Substitutions in a minibinder against Hemicentin-2

The target was Hemicentin-2 from Gadiformes, possibly just one domain of it.

Target sequence: MLVNDTVTCKSGGIYPRPELTWSISPRPATALQNTTEVHKDDQGHYVISGSLRTVYNDTESVYSCSVQNEHGARTATMRQNPPMQSAPKSEVLLLCNASGLADITWTFNHNQTILRKRAGQEKPQVETEWQQHAGGLSESGSLLLNTTSAESAGTYTCTVSYAEETHVTNTKLKILEDRNEGRLLVKI

Starting binder sequence: MKDPDDLTDEELERLFEGFPSGEYLILNVTIDGETYTAEFYGEPRDPARARAAFRQYLRDQRAAR

Predicted structure:
Amino acid sequence: MLVNDTVTCKSGGIYPRPELTWSISPRPATALQNTTEVHKDDQGHYVISGSLRTVYNDTESVYSCSVQNEHGARTATMRQNPPMQSAPKSEVLLLCNASGLADITWTFNHNQTILRKRAGQEKPQVETEWQQHAGGLSESGSLLLNTTSAESAGTYTCTVSYAEETHVTNTKLKILEDRNEGRLLVKI
Amino acid sequence: MKDPDDLTDEELERLFEGFPSGEYLILNVTIDGETYTAEFYGEPRDPARARAAFRQYLRDQRAAR
């Protein structure tokens, strides 16, 4: 069964008039139905909005929006990795792809920061509640979870920030064994 | 403030500080009811043009009375 996905991109504070370009992978089987609107805001800057509908399956998907004018481009990219499964009490490597010029943030369930690493710093700053679980950050920004438990299940997000781009990678992690004490992380 | 054309660049920047003028780009992807967001926030690509646009905004505010 196919589920319709909604993708929107909005950019503002731009001068002169911009254009908006989509890049979607894997390439959809049919032509995408999209819209683009441009207007000036109260400050005389351009605001550009785009929307499109696409079809998702549970394979890897990449969505990219670029907004460009004669002064350059800004790009936001979101990668949805395939879901992962792990046994409890295991090591799990959550993939990210960042260069040394980027700021990196790992987030759990959209709202809980695991760690941050600024460009040029050697070591990440790991939040206290994650210091026992976060085993390391690779040079490419991949996160090692030392010892998983039922509380490790959830959505992990790697945010990679460059001067003109932001890349976000999401991975859902499921823990297979249900014999643990059944502790649950409560999302607030 | 009486005349936006008389404001120096420094005066405009002080007034501008409380006015949202930075460049942003927000990508939202909603999959199966769950929304994933990639955001960029930065300074305008052309600061002189951004100041000129803000000066025009102040003129328009004054003309609207």
């Amino acid at each position: 069964m196919l589920v319709n996905d909604t993708v929107t991109c909005k950019s503002g504070g731009i001068y002169p008039r911009p254009e908006l370009t989509w890049s979607i992978s894997p390439r959809p089987a049919t032509a995408l139905q999209n819209t683009t609107e441009v207007h000036k805001d109260d400050q005389g800057h351009y605001v550009i909005s785009g929307s499109l509908r696409t079809v998702y399956n549970d394979t890897e998907s990449v969505y990219s929006c670029s907004v460009q004018n004669e002064h350059g481009a800004r790009t936001a990219t979101m990668r949805q990795n395939p879901p992962m499964q792990s046994a409890p009490k295991s090591e799990v490597l959550l993939l990210c792809n960042a260069s040394g010029l980027a700021d990196i943030t790992w987030t759990f369930n959209h709202n809980q920061t695991i760690l941050r690493k600024r460009a040029g710093q050697e070591k990440p700053q790991v939040e206290t509640e994650w210091q026992q679980h976060a085993g390391g950050l690779s040079e490419s920004g991949s996160l090692l979870l030392n010892t998983t438990s039922a509380e490790s299940a959830g959505t992990y997000t790697c945010t990679v920030s460059y001067a003109e781009e932001t890349h976000v990678t999401n991975t859902k992690l499921k823990i297979l064994e249900d014999r643990n004490e059944g502790r649950l992380l409560v999302k607030i | 403030m009486k005349d936006p054309d008389d404001l120096t660049d420094e005066e405009l920047e002080r007034l501008f500080e409380g006015f949202p003028s930075g460049e942003y780009l927000i990508l939202n992807v909603t999959i199966d009811g769950e929304t994933y967001t990639a955001e960029f926030y930065g300074e305008p690509r052309d600061p002189a043009r951004a100041r000129a646009a803000f000066r025009q905004y102040l003129r328009d505010q004054r003309a609207a009375r």

Every structure and binding outcome here was predicted by computation, and none was measured.

Step 1 changed the binder from L to W at position 27, V to I at 29 and A to L at 53. Basically, this pushed predicted binding far downward, leaving no reliable pose. In the binder's first strand, L27 had packed against target W22, A76 and T77, and V29 against V7, Y63 and M78. Larger side chains may have crowded these sites. Helical A53 had made no steady contact.

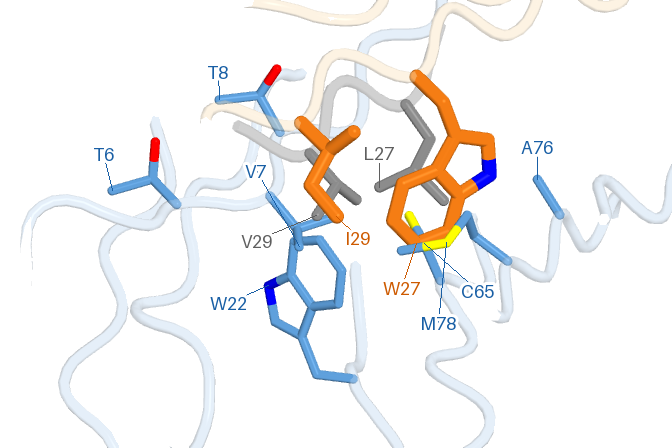
L to W at 27 and V to I at 29 near target V7, W22, A76 and M78, with old side chains gray, new ones orange and target residues blue. Only one of the repeated predictions is pictured each time, with dashes for its possible hydrogen bonds; the text counts only contacts that most of the models share.

Step 2 substituted E to D at position 34, R to L at 45 and A to F at 50. The variant was predicted to bind much more loosely than the parent sequence, and could not be placed confidently. Second-strand E34 had paired with target H110 and K172, which a shorter acid might not reach. Loop residue R45 had hydrogen-bonded to target V67, N69 and G72, while helical A50 only grazed target H45.

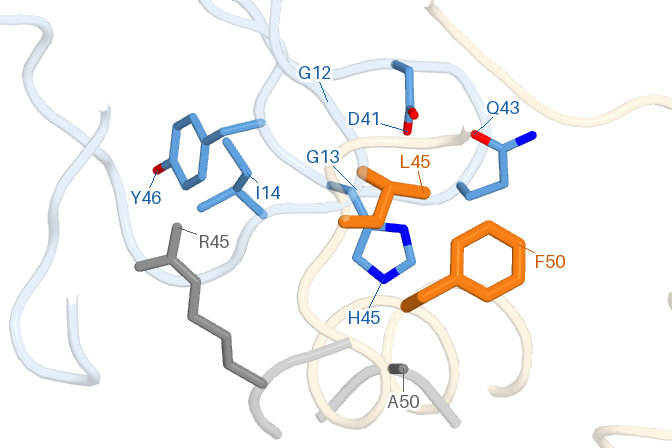
R to L at 45 and A to F at 50, overlaid on the parent pose near target I14, Q43 and H45.

Step 3 made E to K at position 23, L to Q at 27 and R to L at 49. The modelled interface was plausibly far less stable, with no dependable pose. Loop residue E23 had formed a salt bridge with target R74, which lysine would tend to repel, and glutamine put a polar group in the hydrophobic site of L27. Helical R49 had hardly touched the target.

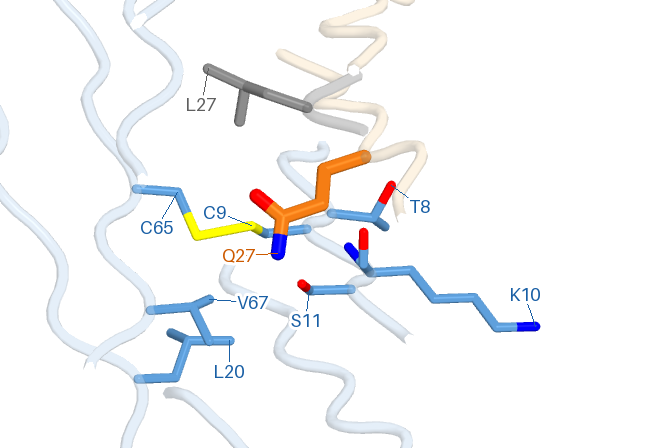
L to Q at 27, overlaid on the parent pose near target C9, L20 and C65.

Step 4 altered the second strand with Y to Q at position 36, A to W at 38, E to Y at 39 and F to E at 40. Predicted binding fell steeply, and no pose was convincing. Y36 had packed on target M78, Q80, H110 and N170, A38 on V168, and F40 on R74, A163 and E164. E39 had bonded through its backbone. Tryptophan may not have fitted, and the new acid at 40 may have repelled target E164.

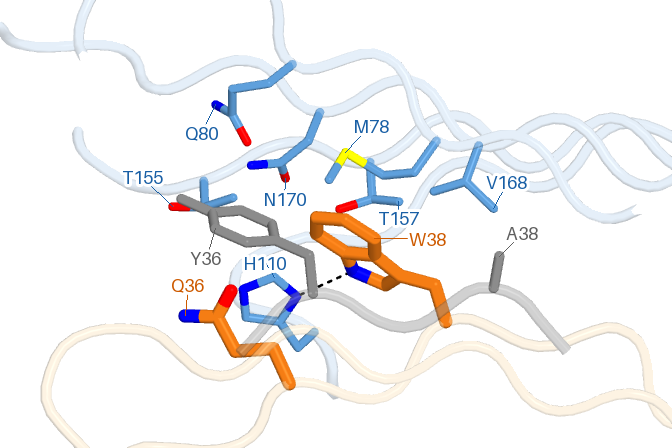
Y to Q at 36 and A to W at 38 near target M78, H110, V168 and N170.

Step 5 combined L to F at position 25, L to G at 27, N to D at 28 and A to G at 38. The prediction was for much looser binding, without a trustworthy pose. First-strand L25 had nestled against target C9, S11 and R74 through A76, and N28 had paired with the backbone of T8. Glycines remove packing and favor strands poorly, which could have weakened both binder strands.

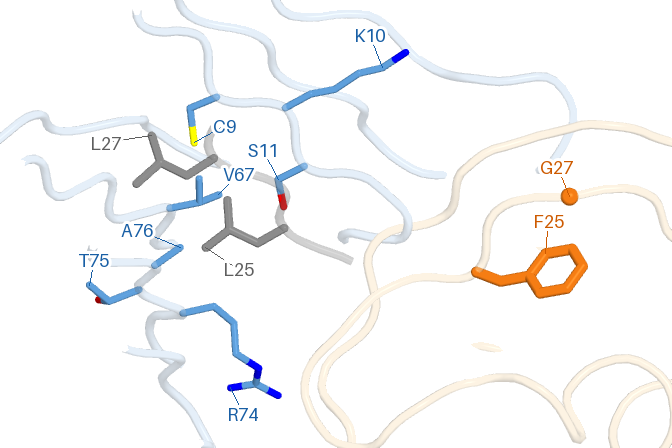
L to F at 25 and L to G at 27, overlaid on the parent pose near target C9, R74 and A76.

Step 6 made P to S at position 20, E to S at 23, I to N at 26 and N to Y at 28. The predicted interface was plausibly less stable. Loop residue S20 gained a backbone bond to target H45, and S23 traded the R74 salt bridge for a hydrogen bond while losing I14 packing. Positions 26 and 28 kept their backbone pairing, although asparagine suits a strand less than isoleucine does.

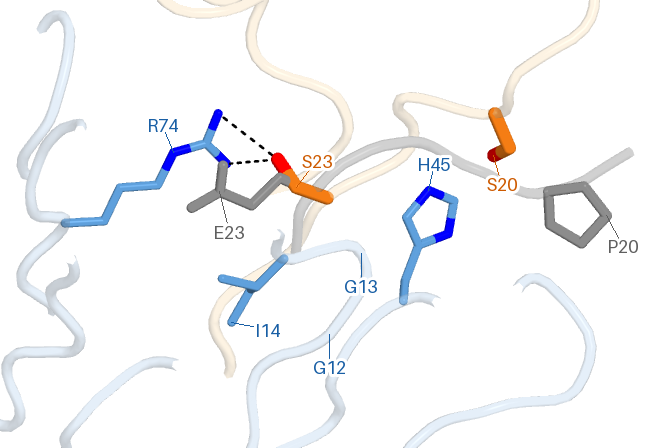
E to S at 23 and P to S at 20 near target G13, I14, H45 and R74.

Step 7 made F to E at position 19, F to N at 40, E to P at 43 and R to P at 45. Basically, these pushed predicted binding upward, and the variant became the parent sequence. Where F40 had only packed, N40 also hydrogen-bonded to target R74 and T166 and the backbones of Y162 and E165. An amide seemed well suited to this polar patch. Loop residue E19 gained a backbone bond to target Q43, and P43 made no steady contact. P45 gave up the arginine's bonds but removed a positive charge from beside target R74. No substitution could be credited alone.

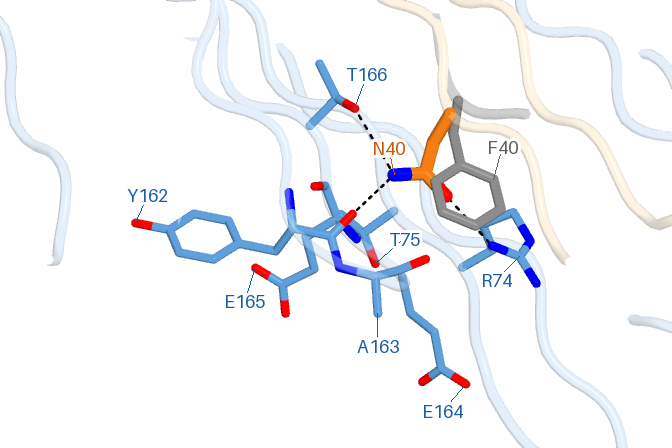
F to N at 40 near target R74, Y162, E165 and T166.

Step 8 made L to Y at position 25, I to M at 31 and G to A at 42. The variant was predicted to be far looser than the new parent sequence, with no reliable pose. Tyrosine may have been too bulky for the L25 site. First-strand I31 had packed on target Q80, and loop residue G42 had just brushed R74.

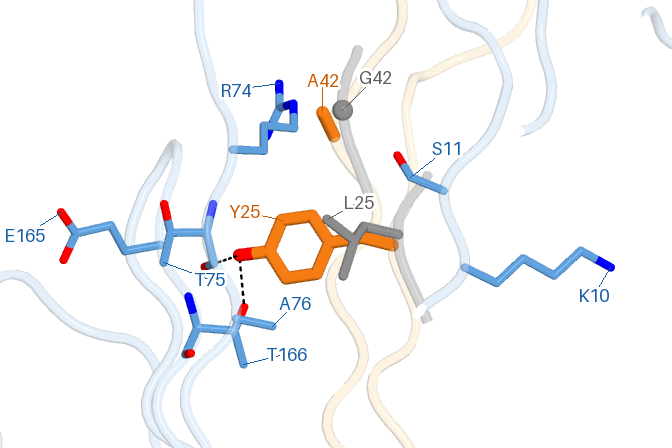
L to Y at 25 and G to A at 42 near target S11, R74 and A76.

Step 9 made E to R at position 19, L to M at 25, E to K at 34 and A to L at 38. The modelled interface was plausibly much less stable, and the pose shifted. M25 and L38 kept their predecessors' partners, but R19 lost the bond to target Q43. K34 lost both target H110 and the K172 salt bridge, consistent with repulsion between lysines.

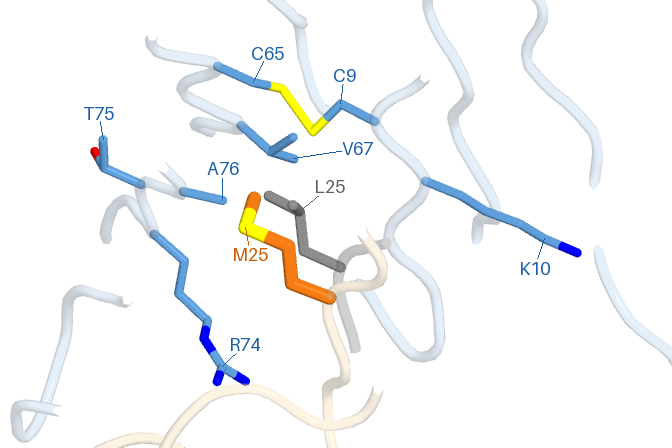
L to M at 25 near target C9, V67, R74 and A76.

Step 10 made Y to A at position 24, L to V at 25, I to A at 26 and A to N at 53. Predicted binding went down. Y24 had lain along target K10, S11 and G12 with backbone bonds, whereas A24 scarcely made contact. V25 reached only target V67 and R74. A26 kept its backbone pairing and N53 bonded to target H71, but the trimmed first strand probably packed too thinly.

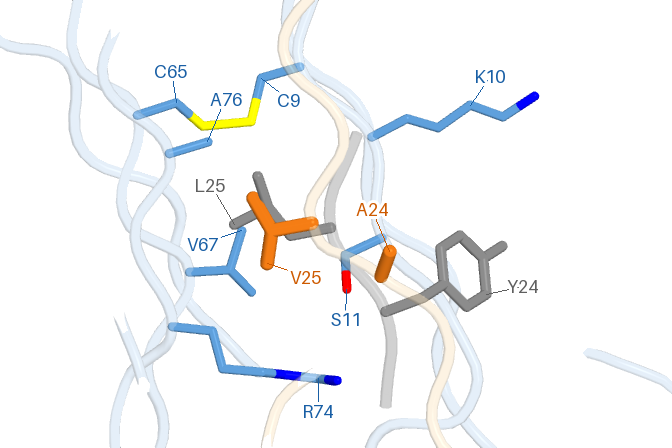
L to V at 25 and Y to A at 24 near target K10, S11, V67 and R74.

Step 11 made Y to H at position 24, I to Q at 26, A to N at 38 and N to D at 40. The variant was expected to bind far more loosely. H24 and Q26 retained backbone pairing, but the tyrosine's packing disappeared. N38 added bonds to the backbones of target T77 and T166. D40 kept only a salt bridge to target R74, perhaps because aspartate cannot donate hydrogen bonds as asparagine does.

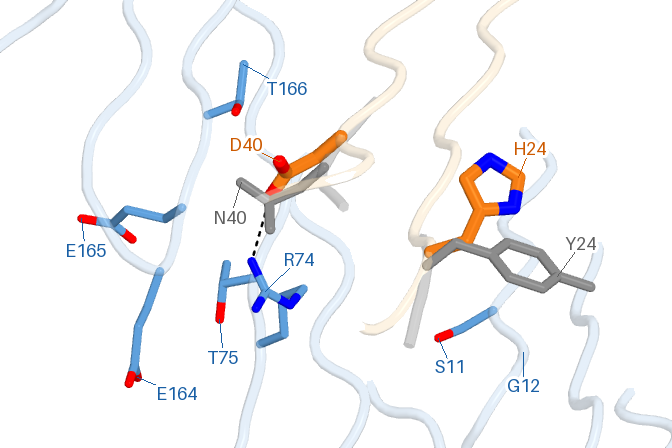
N to D at 40 and Y to H at 24 near target S11, G12, R74 and T166.

Step 12 made E to F at position 23, I to M at 31 and E to R at 39. The predicted interface was plausibly as stable as before, and the parent sequence stayed. F23 packed on target I14, A73 and R74, possibly offsetting the lost salt bridge. M31 added target Y56, and R39 kept the backbone bond to T166.

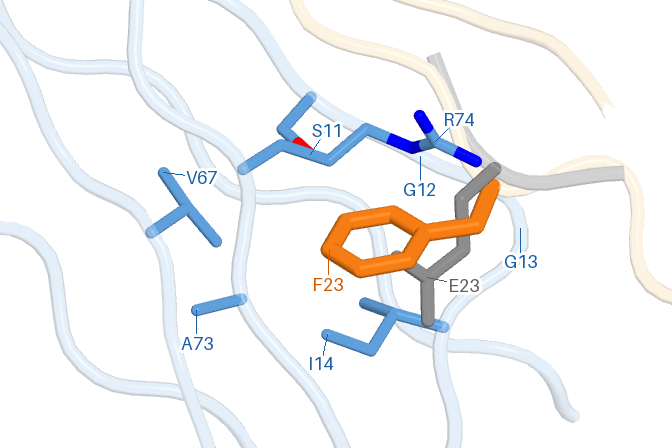
E to F at 23 near target I14, A73 and R74.

Step 13 made E to L at position 23, T to G at 30, R to S at 49 and A to W at 53. Basically, predicted binding went nowhere, and nothing was carried forward. L23 lost the salt bridge but paired with the backbone of target G12, and G30 still paired with T6. S49 lost target H71, while W53 contacted A163 and E164 instead of Y15 and G44. Gains and losses may have cancelled.

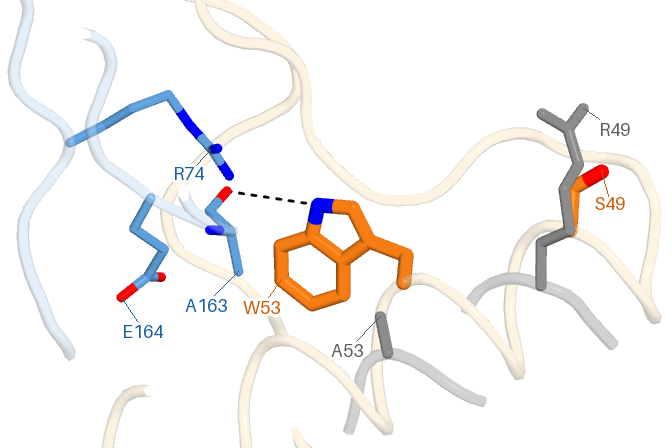
A to W at 53 and R to S at 49 near target R74, A163 and E164, with the old binder overlaid on the new pose.

Step 14 made E to P at position 23, I to E at 26 and A to I at 38. The variant was predicted to be looser than the parent sequence. P23 packed on target G13 and R74 without a salt bridge, and E26 kept its pairing with K10. I38 extended its packing to target A76, M78 and T166, but binder E34 lost its bridge to target K172. The contacts gave no clear explanation.

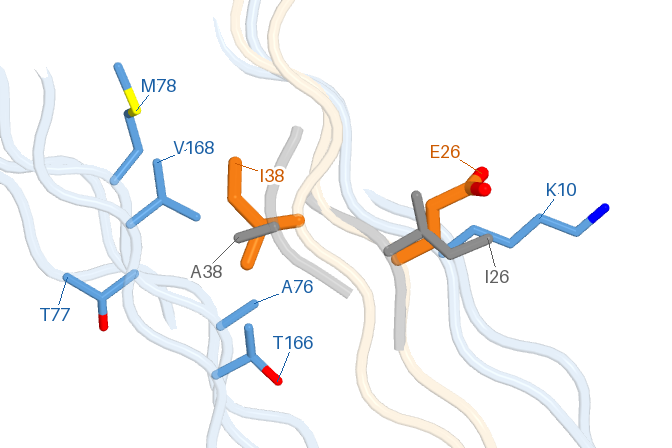
A to I at 38 and I to E at 26 near target K10, A76, M78 and V168.

Step 15 made E to I at position 23, Y to Q at 36 and A to R at 50. The modelled interface was plausibly more stable, and this variant became the parent sequence. I23 packed on target R74, and R50 made no steady contact. Q36 still packed on target M78 and H110 and now hydrogen-bonded to N170, so its presence alone had probably not caused the loss in step 4. Binder P45 also settled against target A163 and E164.

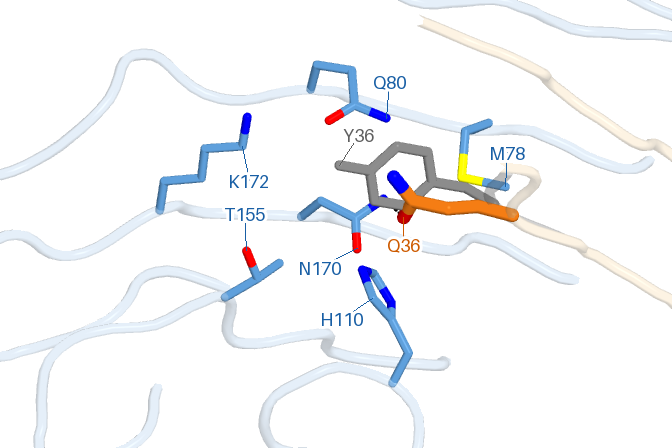
Y to Q at 36 near target M78, H110 and N170.

Step 16 made Q to W at position 36, Y to M at 41, P to F at 43 and Y to W at 57. Predicted binding dropped sharply. W36 preserved the glutamine's contacts, and positions 41 and 43 had hardly engaged the target. Helical Y57 had packed on target Y15, G44 and H45 and bonded to the Q43 backbone. W57 lost all of these, a possible cause of the drop.

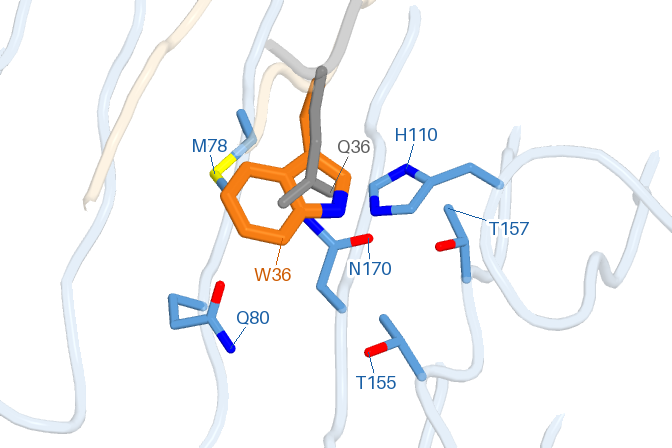
Q to W at 36 near target M78, H110 and N170.

Step 17 made L to T at position 25, T to I at 37, G to F at 42 and Q to Y at 56. The prediction was for much looser binding, with no credible pose. Threonine was probably too short and polar to replace L25, and phenylalanine may have disturbed the loop where G42 bonded to target R74. Helical Q56 had contacted target Y15, P16 and H71, while second-strand T37 was peripheral.

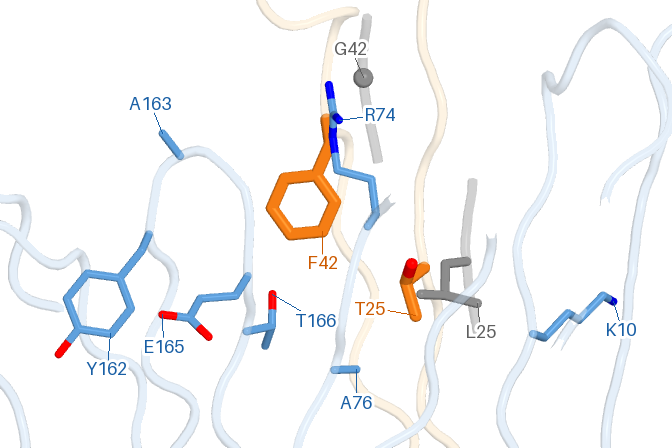
L to T at 25 and G to F at 42 near target R74, A76 and E165.

Step 18 made E to F at position 19, I to T at 23 and I to R at 31. The predicted interface was plausibly far less stable. F19 packed on target Y15 and H45, T23 hydrogen-bonded to R74, and R31 left Q80 and formed a salt bridge with D5. These gains did not explain the result, though binder Q56 and Y57 both lost hydrogen bonds.

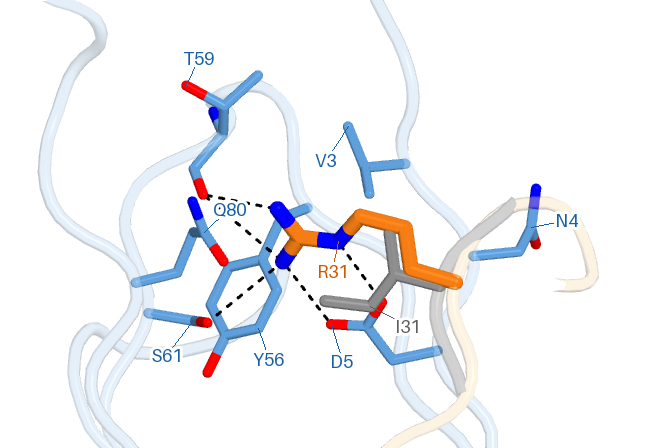
I to R at 31 near target V3, D5, S61 and Q80.

The best design came from step 15 and carried the substitutions of steps 7 and 15. It had a confidently modelled interface and was predicted to bind far better than the start.

Final binder sequence: MKDPDDLTDEELERLFEGEPSGIYLILNVTIDGETQTAENYGPPPDPARRRAAFRQYLRDQRAAR

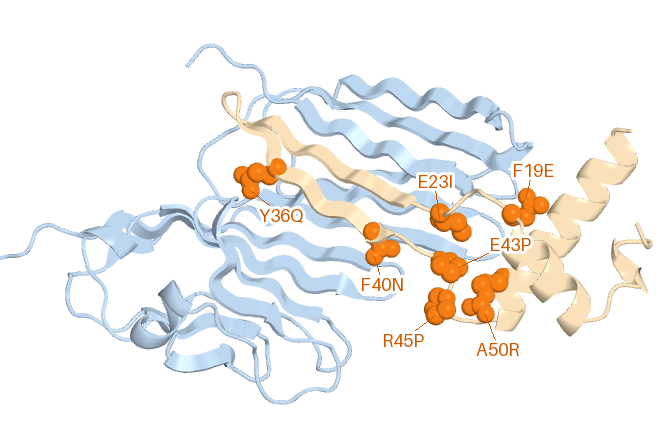
The whole final complex, with the target pale blue, the binder pale orange and side chains that differ from the start as orange spheres.

The predictions favored a binder strand whose positions 24, 26, 28 and 30 paired with the backbone of target G12, K10, T8 and T6. They favored tyrosine at 24, isoleucine at 26 and medium-sized hydrophobic side chains at 25, 27 and 29. On the second strand they favored glutamate at 34 near target H110, glutamine at 36 for N170, a small alanine at 38 against V168, and asparagine at 40 between R74 and T166. Position 23 accepted hydrophobic residues beside target R74, while G42, P45, Q56 and Y57 supported the rest of the interface.

The predictions argued against resizing L25 or L27, trimming Y24, enlarging A38, or placing an acid at 40 or lysine at 34. Because substitutions always came in groups, each of these preferences remained an inference.